Side-chain changes in a minibinder against a Rotaria F-box domain-containing protein

The chemical problem at this site is to cover a largely nonpolar surface while providing partners for the charged side chains and backbone groups scattered across it. The surface belongs to an F-box domain-containing protein from Rotaria and combines helices, short strands and loops. The starting binder is a helical protein of 91 residues that meets it with helices 1, 3 and 4. All structures and outcomes here come from computation, and none has been measured in an assay.

Target sequence: MNNMNIEHKWVQLFDLPDEILMIIFKKLENIDVLYSLWGINTRFDKILHDSIFTSSLTLLQCLSNCFICPLPDTILDRFCLQILSQIRLKIKWLEIESSSMERILLAAEYSNLCGLGIYNITEDVAIRLFIGKKINFNCFYL

Starting binder sequence: MTIEELFKEYLKFRKKVKEAKKSGELTPEQEKEIEKDASEILEKLLEIGDDDSSHSDKLGKIALLYLLLPYLSPEENKRVSDAVIKIIQSN

This is the structural model for those sequences.
Amino acid sequence: MNNMNIEHKWVQLFDLPDEILMIIFKKLENIDVLYSLWGINTRFDKILHDSIFTSSLTLLQCLSNCFICPLPDTILDRFCLQILSQIRLKIKWLEIESSSMERILLAAEYSNLCGLGIYNITEDVAIRLFIGKKINFNCFYL
Amino acid sequence: MTIEELFKEYLKFRKKVKEAKKSGELTPEQEKEIEKDASEILEKLLEIGDDDSSHSDKLGKIALLYLLLPYLSPEENKRVSDAVIKIIQSN
């Protein structure tokens, strides 16, 4: 009497038809699907290039009560260094948190972008974008 | 006029809005003036060309466009969105 092989669960996922994988992946957030499955194999990469997964990306965390936070650096690194450049032509809508704005917008050329949402934009964020330019933000009126 | 100079204009505009709100609710005349002042900054910002701009200038322009949004009429949302996309896609 032979019992289950622990590795058997991973083989079962890979054995599913592409249409079934699409249904399963669609129930997850696009960012989670791309982060977790990108680069496992060429079959999954081909599936993940579908516009269902790539056309609308929300590269931020939404905590309870709608607090908007940036992605952790480890996740942001993988998107900015690997994933975004590979799918850049398929991204149509992008939502980001302002502290990640510079890294995300410089990570790729988004030639087909139709819209951009930026959360938590503040005057301090805008000032920090100029710091490397030796720009003096003295108050004109005090 | 540079993006930096327009950001300084925005900061002066913001100070005026804060001072106006200290006395209570804005009058319709004050709301109209605030919207006009924001729209004037927007028009100057849109006149700045995006080609050959540094990445810092492009990001600063995008940030300023988003900072202006709450003071603009809703009809200008499309103009701002289109301007942001144009900046992202410029060389």

Residues cited with numbers above 100 belong to the target, and all others to the binder. Each variant is made from, and compared with, the working design, meaning the best design up to that point.

1. The variant with lysine in place of Arg14, in helix 1, is predicted to behave as an improved binder. Both side chains form a salt bridge with the target's Glu123. Nearby, Tyr10 gains a hydrogen bond to the same glutamate, while Leu59 loses contact with Met101 and Ile88 with Leu116. The slimmer lysine may leave room for Tyr10 to share the carboxylate. This variant becomes the working design.

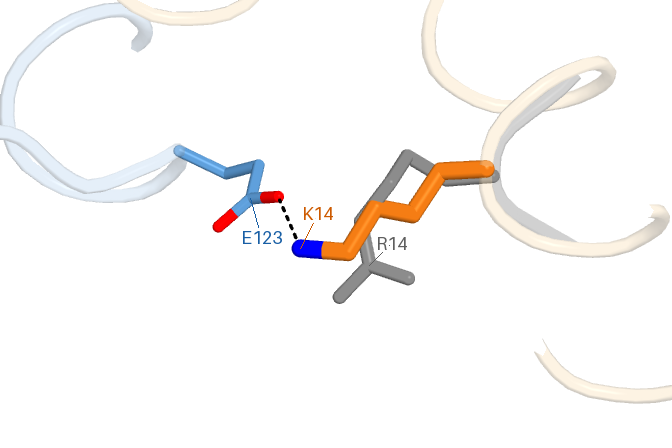
Lysine in place of Arg14 beside the target's Glu123, with the old side chain in gray, the new one in orange and target residues in blue. Each close-up shows one of several predicted models, with close polar atoms joined by dashes; the description keeps to bonds found in a majority of the models.

2. When alanine is put in place of Leu6, glutamate in place of Leu11, leucine in place of Tyr66 and glutamate in place of Gln89, contact with the target should weaken greatly. No reliable bound arrangement emerges, so only the old contacts can be read. Leu6 has no consistent target partner, Leu11 lies against Glu123 and Phe140, and Tyr66 and Gln89 hydrogen-bond to the target backbone. Charge repulsion near Glu123 and lost hydrogen bonds are plausible causes, but the changes cannot be separated. None is kept.

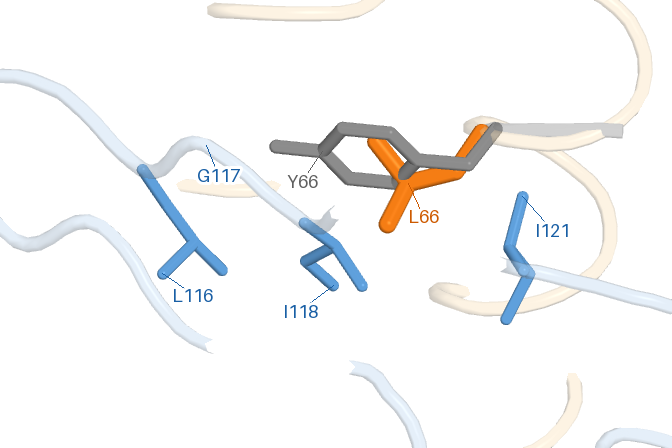
Leucine in place of Tyr66, overlaid on the earlier design's pose, with target residues Leu116, Gly117, Ile118 and Ile121.

3. With glutamine in place of Gly60, in helix 3, the main point is a weaker predicted interaction. Glycine only grazes Leu129 and Phe130, whereas glutamine rests on both and hydrogen-bonds to the Leu129 backbone. Leu59 and Ile88 also recover their contacts with Met101 and Leu116. However, Glu4 draws away from Lys133 and Ile135, and Phe7 from Glu123. The added bulk may disturb the seating of helix 1, outweighing the local gains. Gly60 stays.

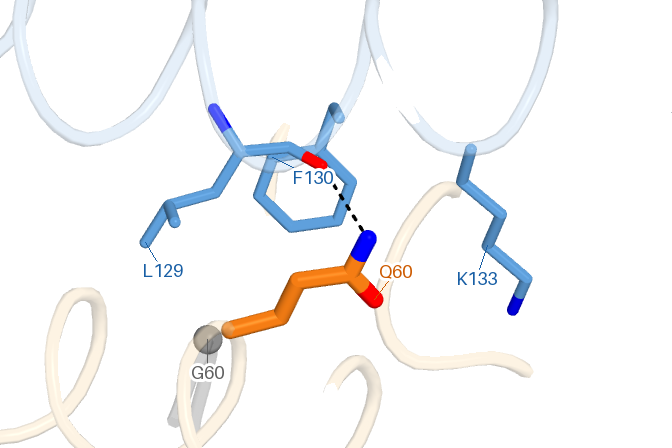
Glutamine in place of Gly60, with target residues Leu129, Phe130 and Lys133.

4. Following the introduction of glycine in place of Ala63, the complex is predicted to be far less stable. The alanine methyl group in helix 3 sits against the target's Ala126, while glycine merely brushes Ile121. Lys8 and Leu11 also lose contact with Phe140. Removing the methyl probably leaves a gap in a close nonpolar fit, and glycine may loosen the helix as well. Ala63 is retained.

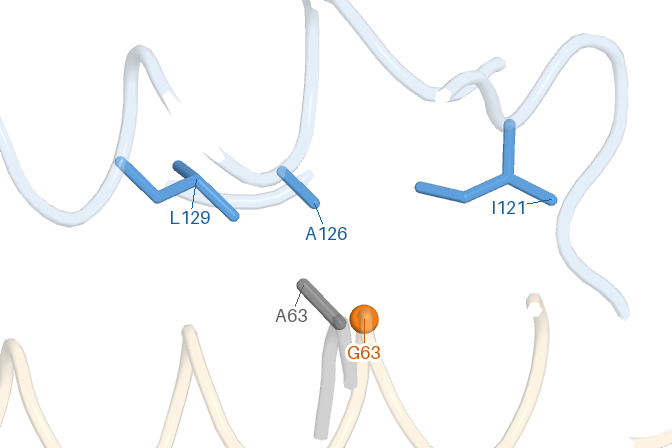
Glycine in place of Ala63, with target residues Ile121, Ala126 and Leu129.

5. For phenylalanine in place of Tyr66, in helix 3, the predicted effect on binding is unfavorable. The ring still lies against Ile118 and Ile121 and now also against Leu116, but without the hydroxyl it cannot hydrogen-bond to the Leu116 backbone. Elsewhere, Phe7 loses contact with Phe137, and Gln89 its hydrogen bond to Tyr110. The hydroxyl appears to satisfy a backbone group on the target's strand, a role that nonpolar contact cannot fill. Tyr66 stays.

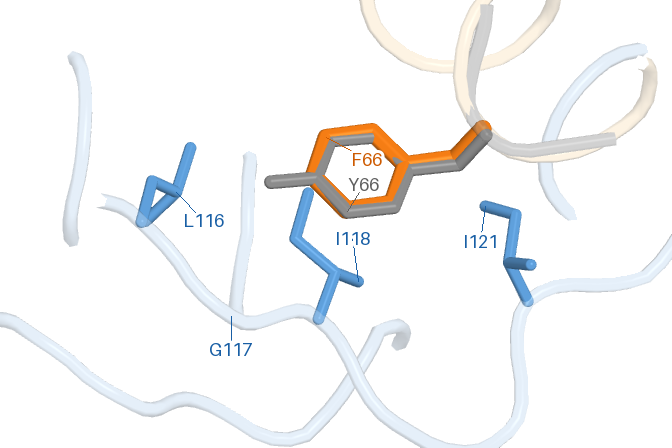
Phenylalanine in place of Tyr66, with target residues Leu116, Gly117, Ile118 and Ile121.

6. The variant with arginine in place of Tyr10, glutamate in place of Asp57, threonine in place of Leu67 and leucine in place of Val84 is expected to bind much worse. Its position on the target is uncertain. In the working design, Tyr10 hydrogen-bonds to Glu123, Asp57 pairs with Lys133, Leu67 covers Ile121, Thr122 and Glu123, and Val84 touches Leu116. Altering both Tyr10 and Leu67 may undo the fit around Glu123, although no single change can be blamed. The set is discarded.

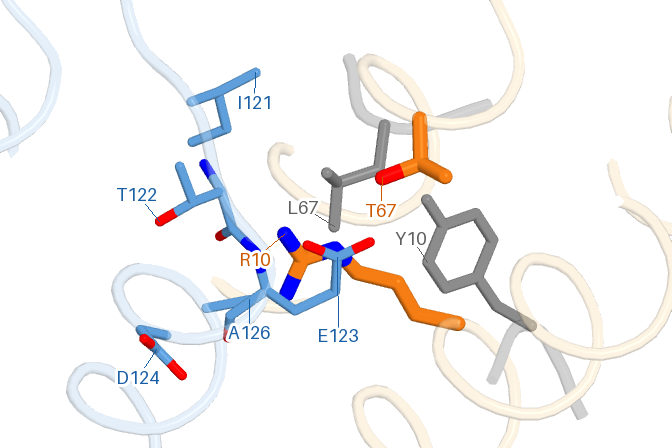
Threonine in place of Leu67 and arginine in place of Tyr10, overlaid on the earlier design's pose, with target residues Ile121 to Asp124 and Ala126.

7. A variant carrying threonine in place of Phe7, serine in place of Leu11, glutamate in place of Ser56 and proline in place of Leu67 is predicted to behave as a severely compromised binder. It finds no dependable binding mode. Phe7 normally spans Glu123, Ala126, Ile127, Phe130 and Phe137, Leu11 and Leu67 flank Glu123, and Ser56 hydrogen-bonds to the Leu129 backbone. Small polar residues would strip nonpolar surface from helix 1, and proline could distort helix 3, but their separate effects are unknown. The working design stands.

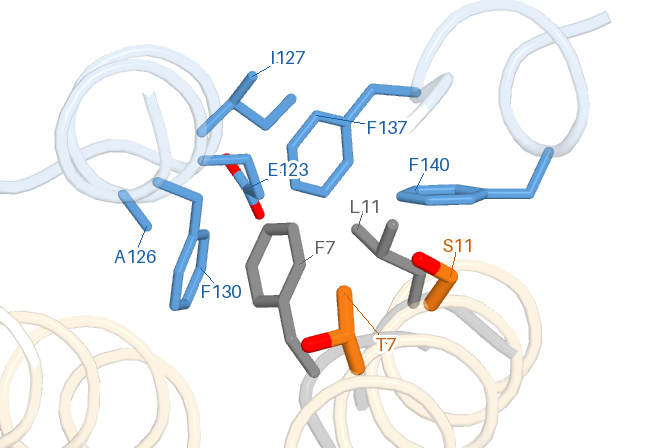
Threonine in place of Phe7 and serine in place of Leu11, overlaid on the earlier design's pose, with target residues including Glu123, Ile127, Phe130 and Phe140.

8. When aspartate is put in place of Glu4, in helix 1, the predicted interaction weakens sharply. Glutamate lies along Phe130, Lys133 and Ile135 and forms a salt bridge with Lys133. Aspartate, one methylene shorter, makes only glancing contact with Phe130. Phe7 also loses Glu123 and Phe137, and Leu59 loses Leu105, although Ile88 regains Leu116. Since the charge is unchanged, reach probably matters here, perhaps along with aspartate's poorer fit to a helix. Glu4 is kept.

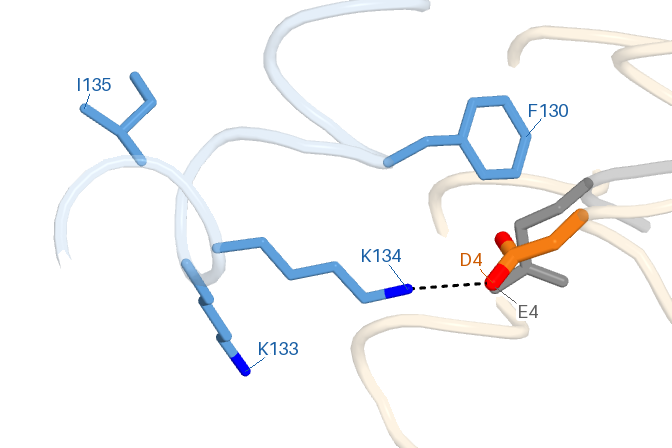
Aspartate in place of Glu4, with target residues Phe130, Lys133, Lys134 and Ile135.

9. The essential result for asparagine in place of Phe7 is a much weaker predicted interaction. Of the broad patch covered by the phenyl ring, asparagine reaches only Phe130. Glu4 also loses its salt bridge to Lys133 and its packing against Lys133 and Ile135. A small polar amide is evidently a poor match for this mostly hydrophobic surface, and the start of helix 1 seems to depend on the ring for its placement. Phe7 remains.

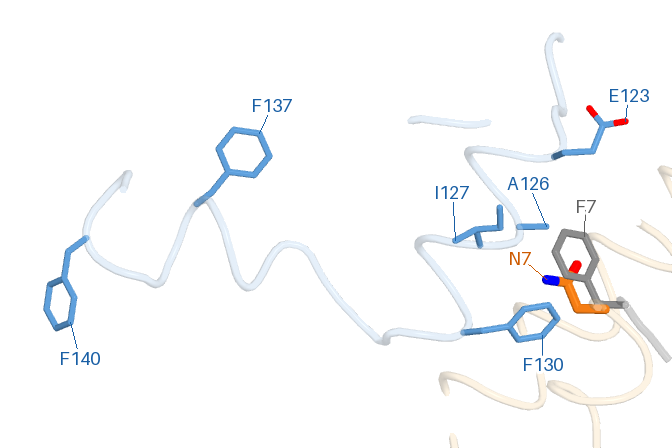
Asparagine in place of Phe7, with target residues including Ala126, Ile127, Phe130 and Phe137.

10. Following the introduction of tryptophan in place of Phe13, glutamate in place of Asp51, isoleucine in place of His55 and glutamate in place of Asp57, the modelled complex is more stable. Position 13 in helix 1 and position 51 in a loop make no consistent target contact before or after. In helix 3, isoleucine takes over histidine's contact with Leu106, and Glu57 does not keep the salt bridge of Asp57 to Lys133. Glu4 also stops packing against Lys133. A nonpolar partner may suit Leu106 better, and the other changes may steady the binder's fold, but the contacts do not clearly explain the gain and no change is isolated. All four pass into the working design.

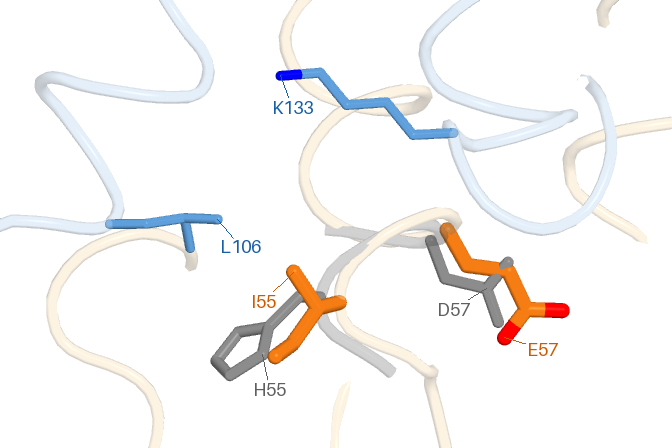
Isoleucine in place of His55 and glutamate in place of Asp57, with target residues Leu106 and Lys133.

11. For isoleucine in place of Glu57, tyrosine in place of Gly60, glutamine in place of Leu67 and tryptophan in place of Gln89, the binding prediction is strongly unfavorable. The variant cannot be placed on the target with confidence. Glu57 has no regular partner to lose, but tyrosine adds bulk beside Leu129 and Phe130, where glutamine already fares worse than glycine. Glutamine at 67 makes a nonpolar contact polar, and tryptophan is unlikely to reproduce the hydrogen bonds from Gln89 to the backbone of Tyr110, Ser111 and Leu113. Any of these could contribute, and none is adopted.

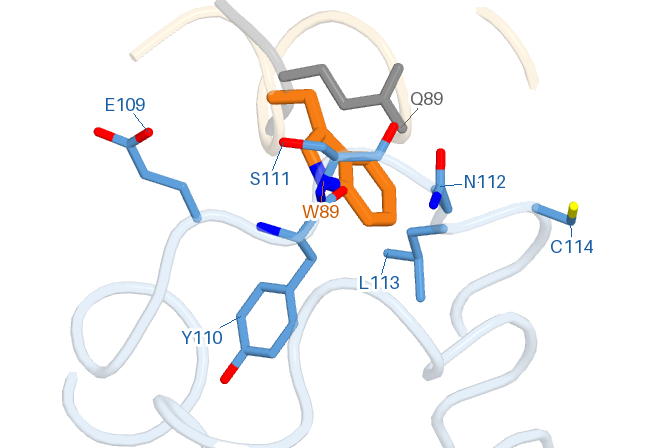
Tryptophan in place of Gln89, overlaid on the earlier design's pose, with target residues Glu109 to Cys114.

12. With aspartate in place of Glu4, glutamate in place of Ile62, glutamine in place of Ile85 and histidine in place of Gln89, the binder is expected to hold the target far less well. No trustworthy complex is obtained. Glu4 now rests only on Phe130, Ile62 meets Met101, and Ile85 in helix 4 lies over Leu113, Cys114 and Gly115, beside the loop bound by Gln89. Aspartate at 4 is harmful alone in the previous working design, and replacing the isoleucines with polar residues may compound this. The changes are dropped.

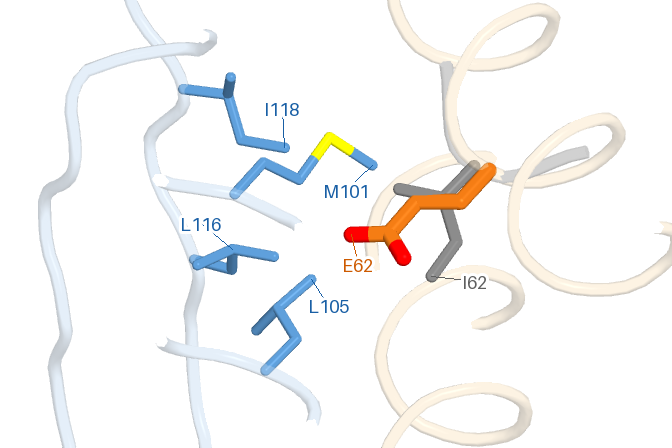
Glutamate in place of Ile62, overlaid on the earlier design's pose, with target residues Met101, Leu105, Leu116 and Ile118.

13. The variant with leucine in place of Ile88, in helix 4, is predicted to behave as a binder roughly equivalent to the working design. Isoleucine contacts Tyr110 and Leu113, whereas leucine turns to Leu105, and Gln89 loses its hydrogen bond to Tyr110. One hydrophobic contact seems to compensate for another, suggesting some freedom of shape here. With no gain, Ile88 is retained.

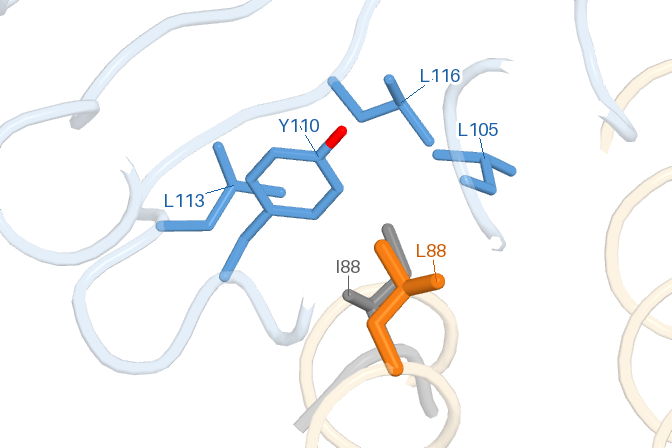
Leucine in place of Ile88, with target residues Leu105, Tyr110, Leu113 and Leu116.

14. When leucine is put in place of Phe7, contact with the target should weaken. Leucine touches the same residues as the ring does in this working design, namely Ala126, Ile127 and Phe130. Leu11 gains contact with Ile127, and the distant Gln89 loses its hydrogen bond to Leu113. The contacts alone explain little, but leucine may fill the patch less completely than a flat aromatic ring. The penalty is milder than with asparagine, consistent with a need for both hydrophobicity and size. Phe7 stays.

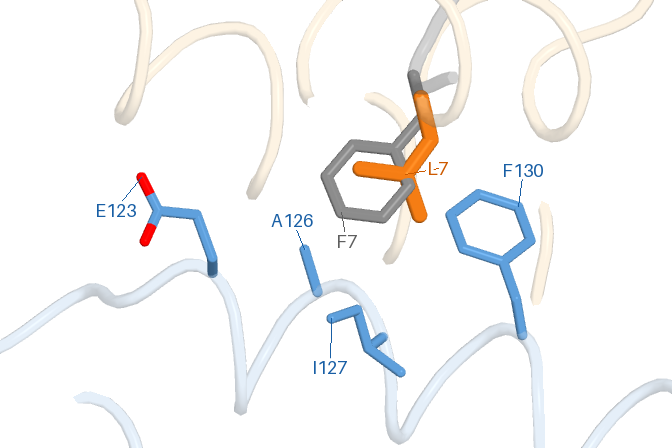
Leucine in place of Phe7, with target residues Glu123, Ala126, Ile127 and Phe130.

15. The notable effect of aspartate in place of Tyr66 is a greatly weakened predicted interaction. Aspartate touches only Ile121, giving up both Ile118 and the hydrogen bond to the Leu116 backbone. Leu59, Ile62 and Ile88 also lose Leu105, Met101 and Tyr110, respectively. The loss exceeds that with phenylalanine, which suggests that the ring matters in addition to the hydroxyl and that a short charged group is poorly accommodated among these nonpolar residues. The change is not kept.

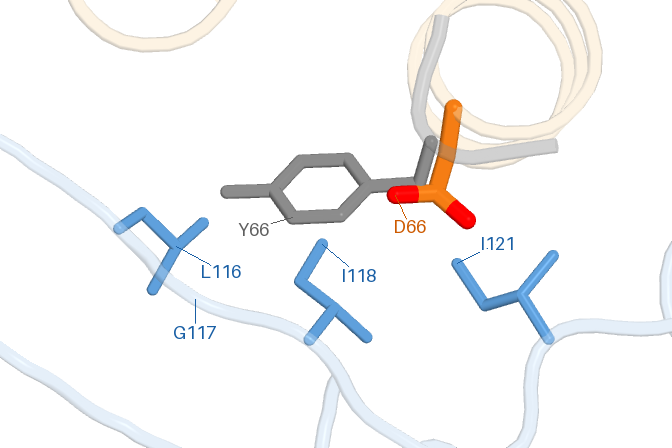
Aspartate in place of Tyr66, with target residues Leu116, Gly117, Ile118 and Ile121.

16. Following the introduction of leucine in place of Phe7, glutamate in place of Lys14, leucine in place of Ala63 and glutamate in place of Tyr66, the complex is expected to be much less stable. Its geometry is too uncertain to assign new contacts. Leucine at 7 is already unfavorable alone. Glutamate at 14 would face the like charge of Glu123, leucine at 63 may crowd Ala126, and glutamate at 66 puts a charge where the ring meets Ile118 and Ile121. Their individual shares are unresolved, and the working design is unchanged.

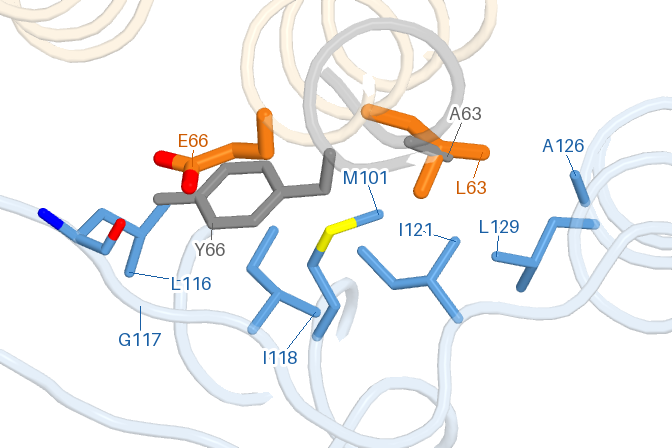
Glutamate in place of Tyr66 and leucine in place of Ala63, overlaid on the earlier design's pose, with target residues including Leu116, Ile118, Ile121 and Ala126.

The best design overall is variant 10, which carries Lys14 from variant 1 together with Trp13, Glu51, Ile55 and Glu57. It is predicted to bind better than the starting design, and its interface is modelled with confidence.

Final binder sequence: MTIEELFKEYLKWKKKVKEAKKSGELTPEQEKEIEKDASEILEKLLEIGDEDSSISEKLGKIALLYLLLPYLSPEENKRVSDAVIKIIQSN

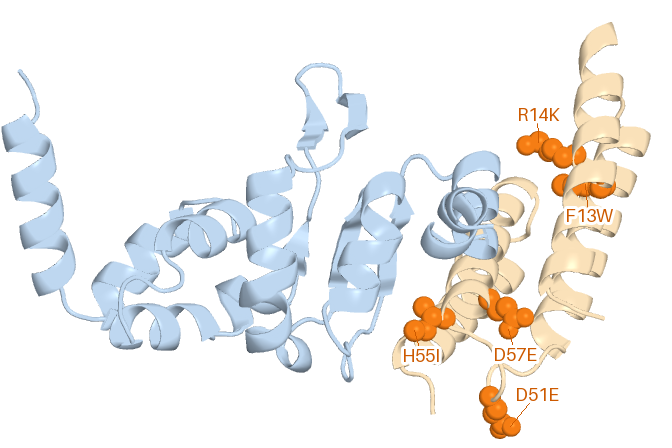
The whole final complex, with the target in pale blue, the binder in pale orange and the side chains that differ from the start as orange spheres.

For this target, the predictions favor a hydrophobic binding face with precisely placed polar groups. Helix 1 does best with phenylalanine at 7 over Ala126, Ile127 and Phe130, glutamate rather than aspartate at 4, and lysine at 14 sharing Glu123 with Tyr10. In helix 3, the favored residues are glycine at 60, alanine at 63 against Ala126, and tyrosine at 66, whose ring covers Ile118 and Ile121 while its hydroxyl reaches the Leu116 backbone. Position 88 accepts isoleucine or leucine. Ile55, Leu59, Ile62, Leu67 and Ile85 extend the nonpolar face, and Gln89 bonds to the backbone of the Tyr110 to Leu113 loop, although none of these is tested alone. The predictions argue against smaller or more polar replacements for the aromatic residues at 7 and 66, removal of the methyl at 63, added bulk at 60 and, less directly, acidic side chains facing Glu123.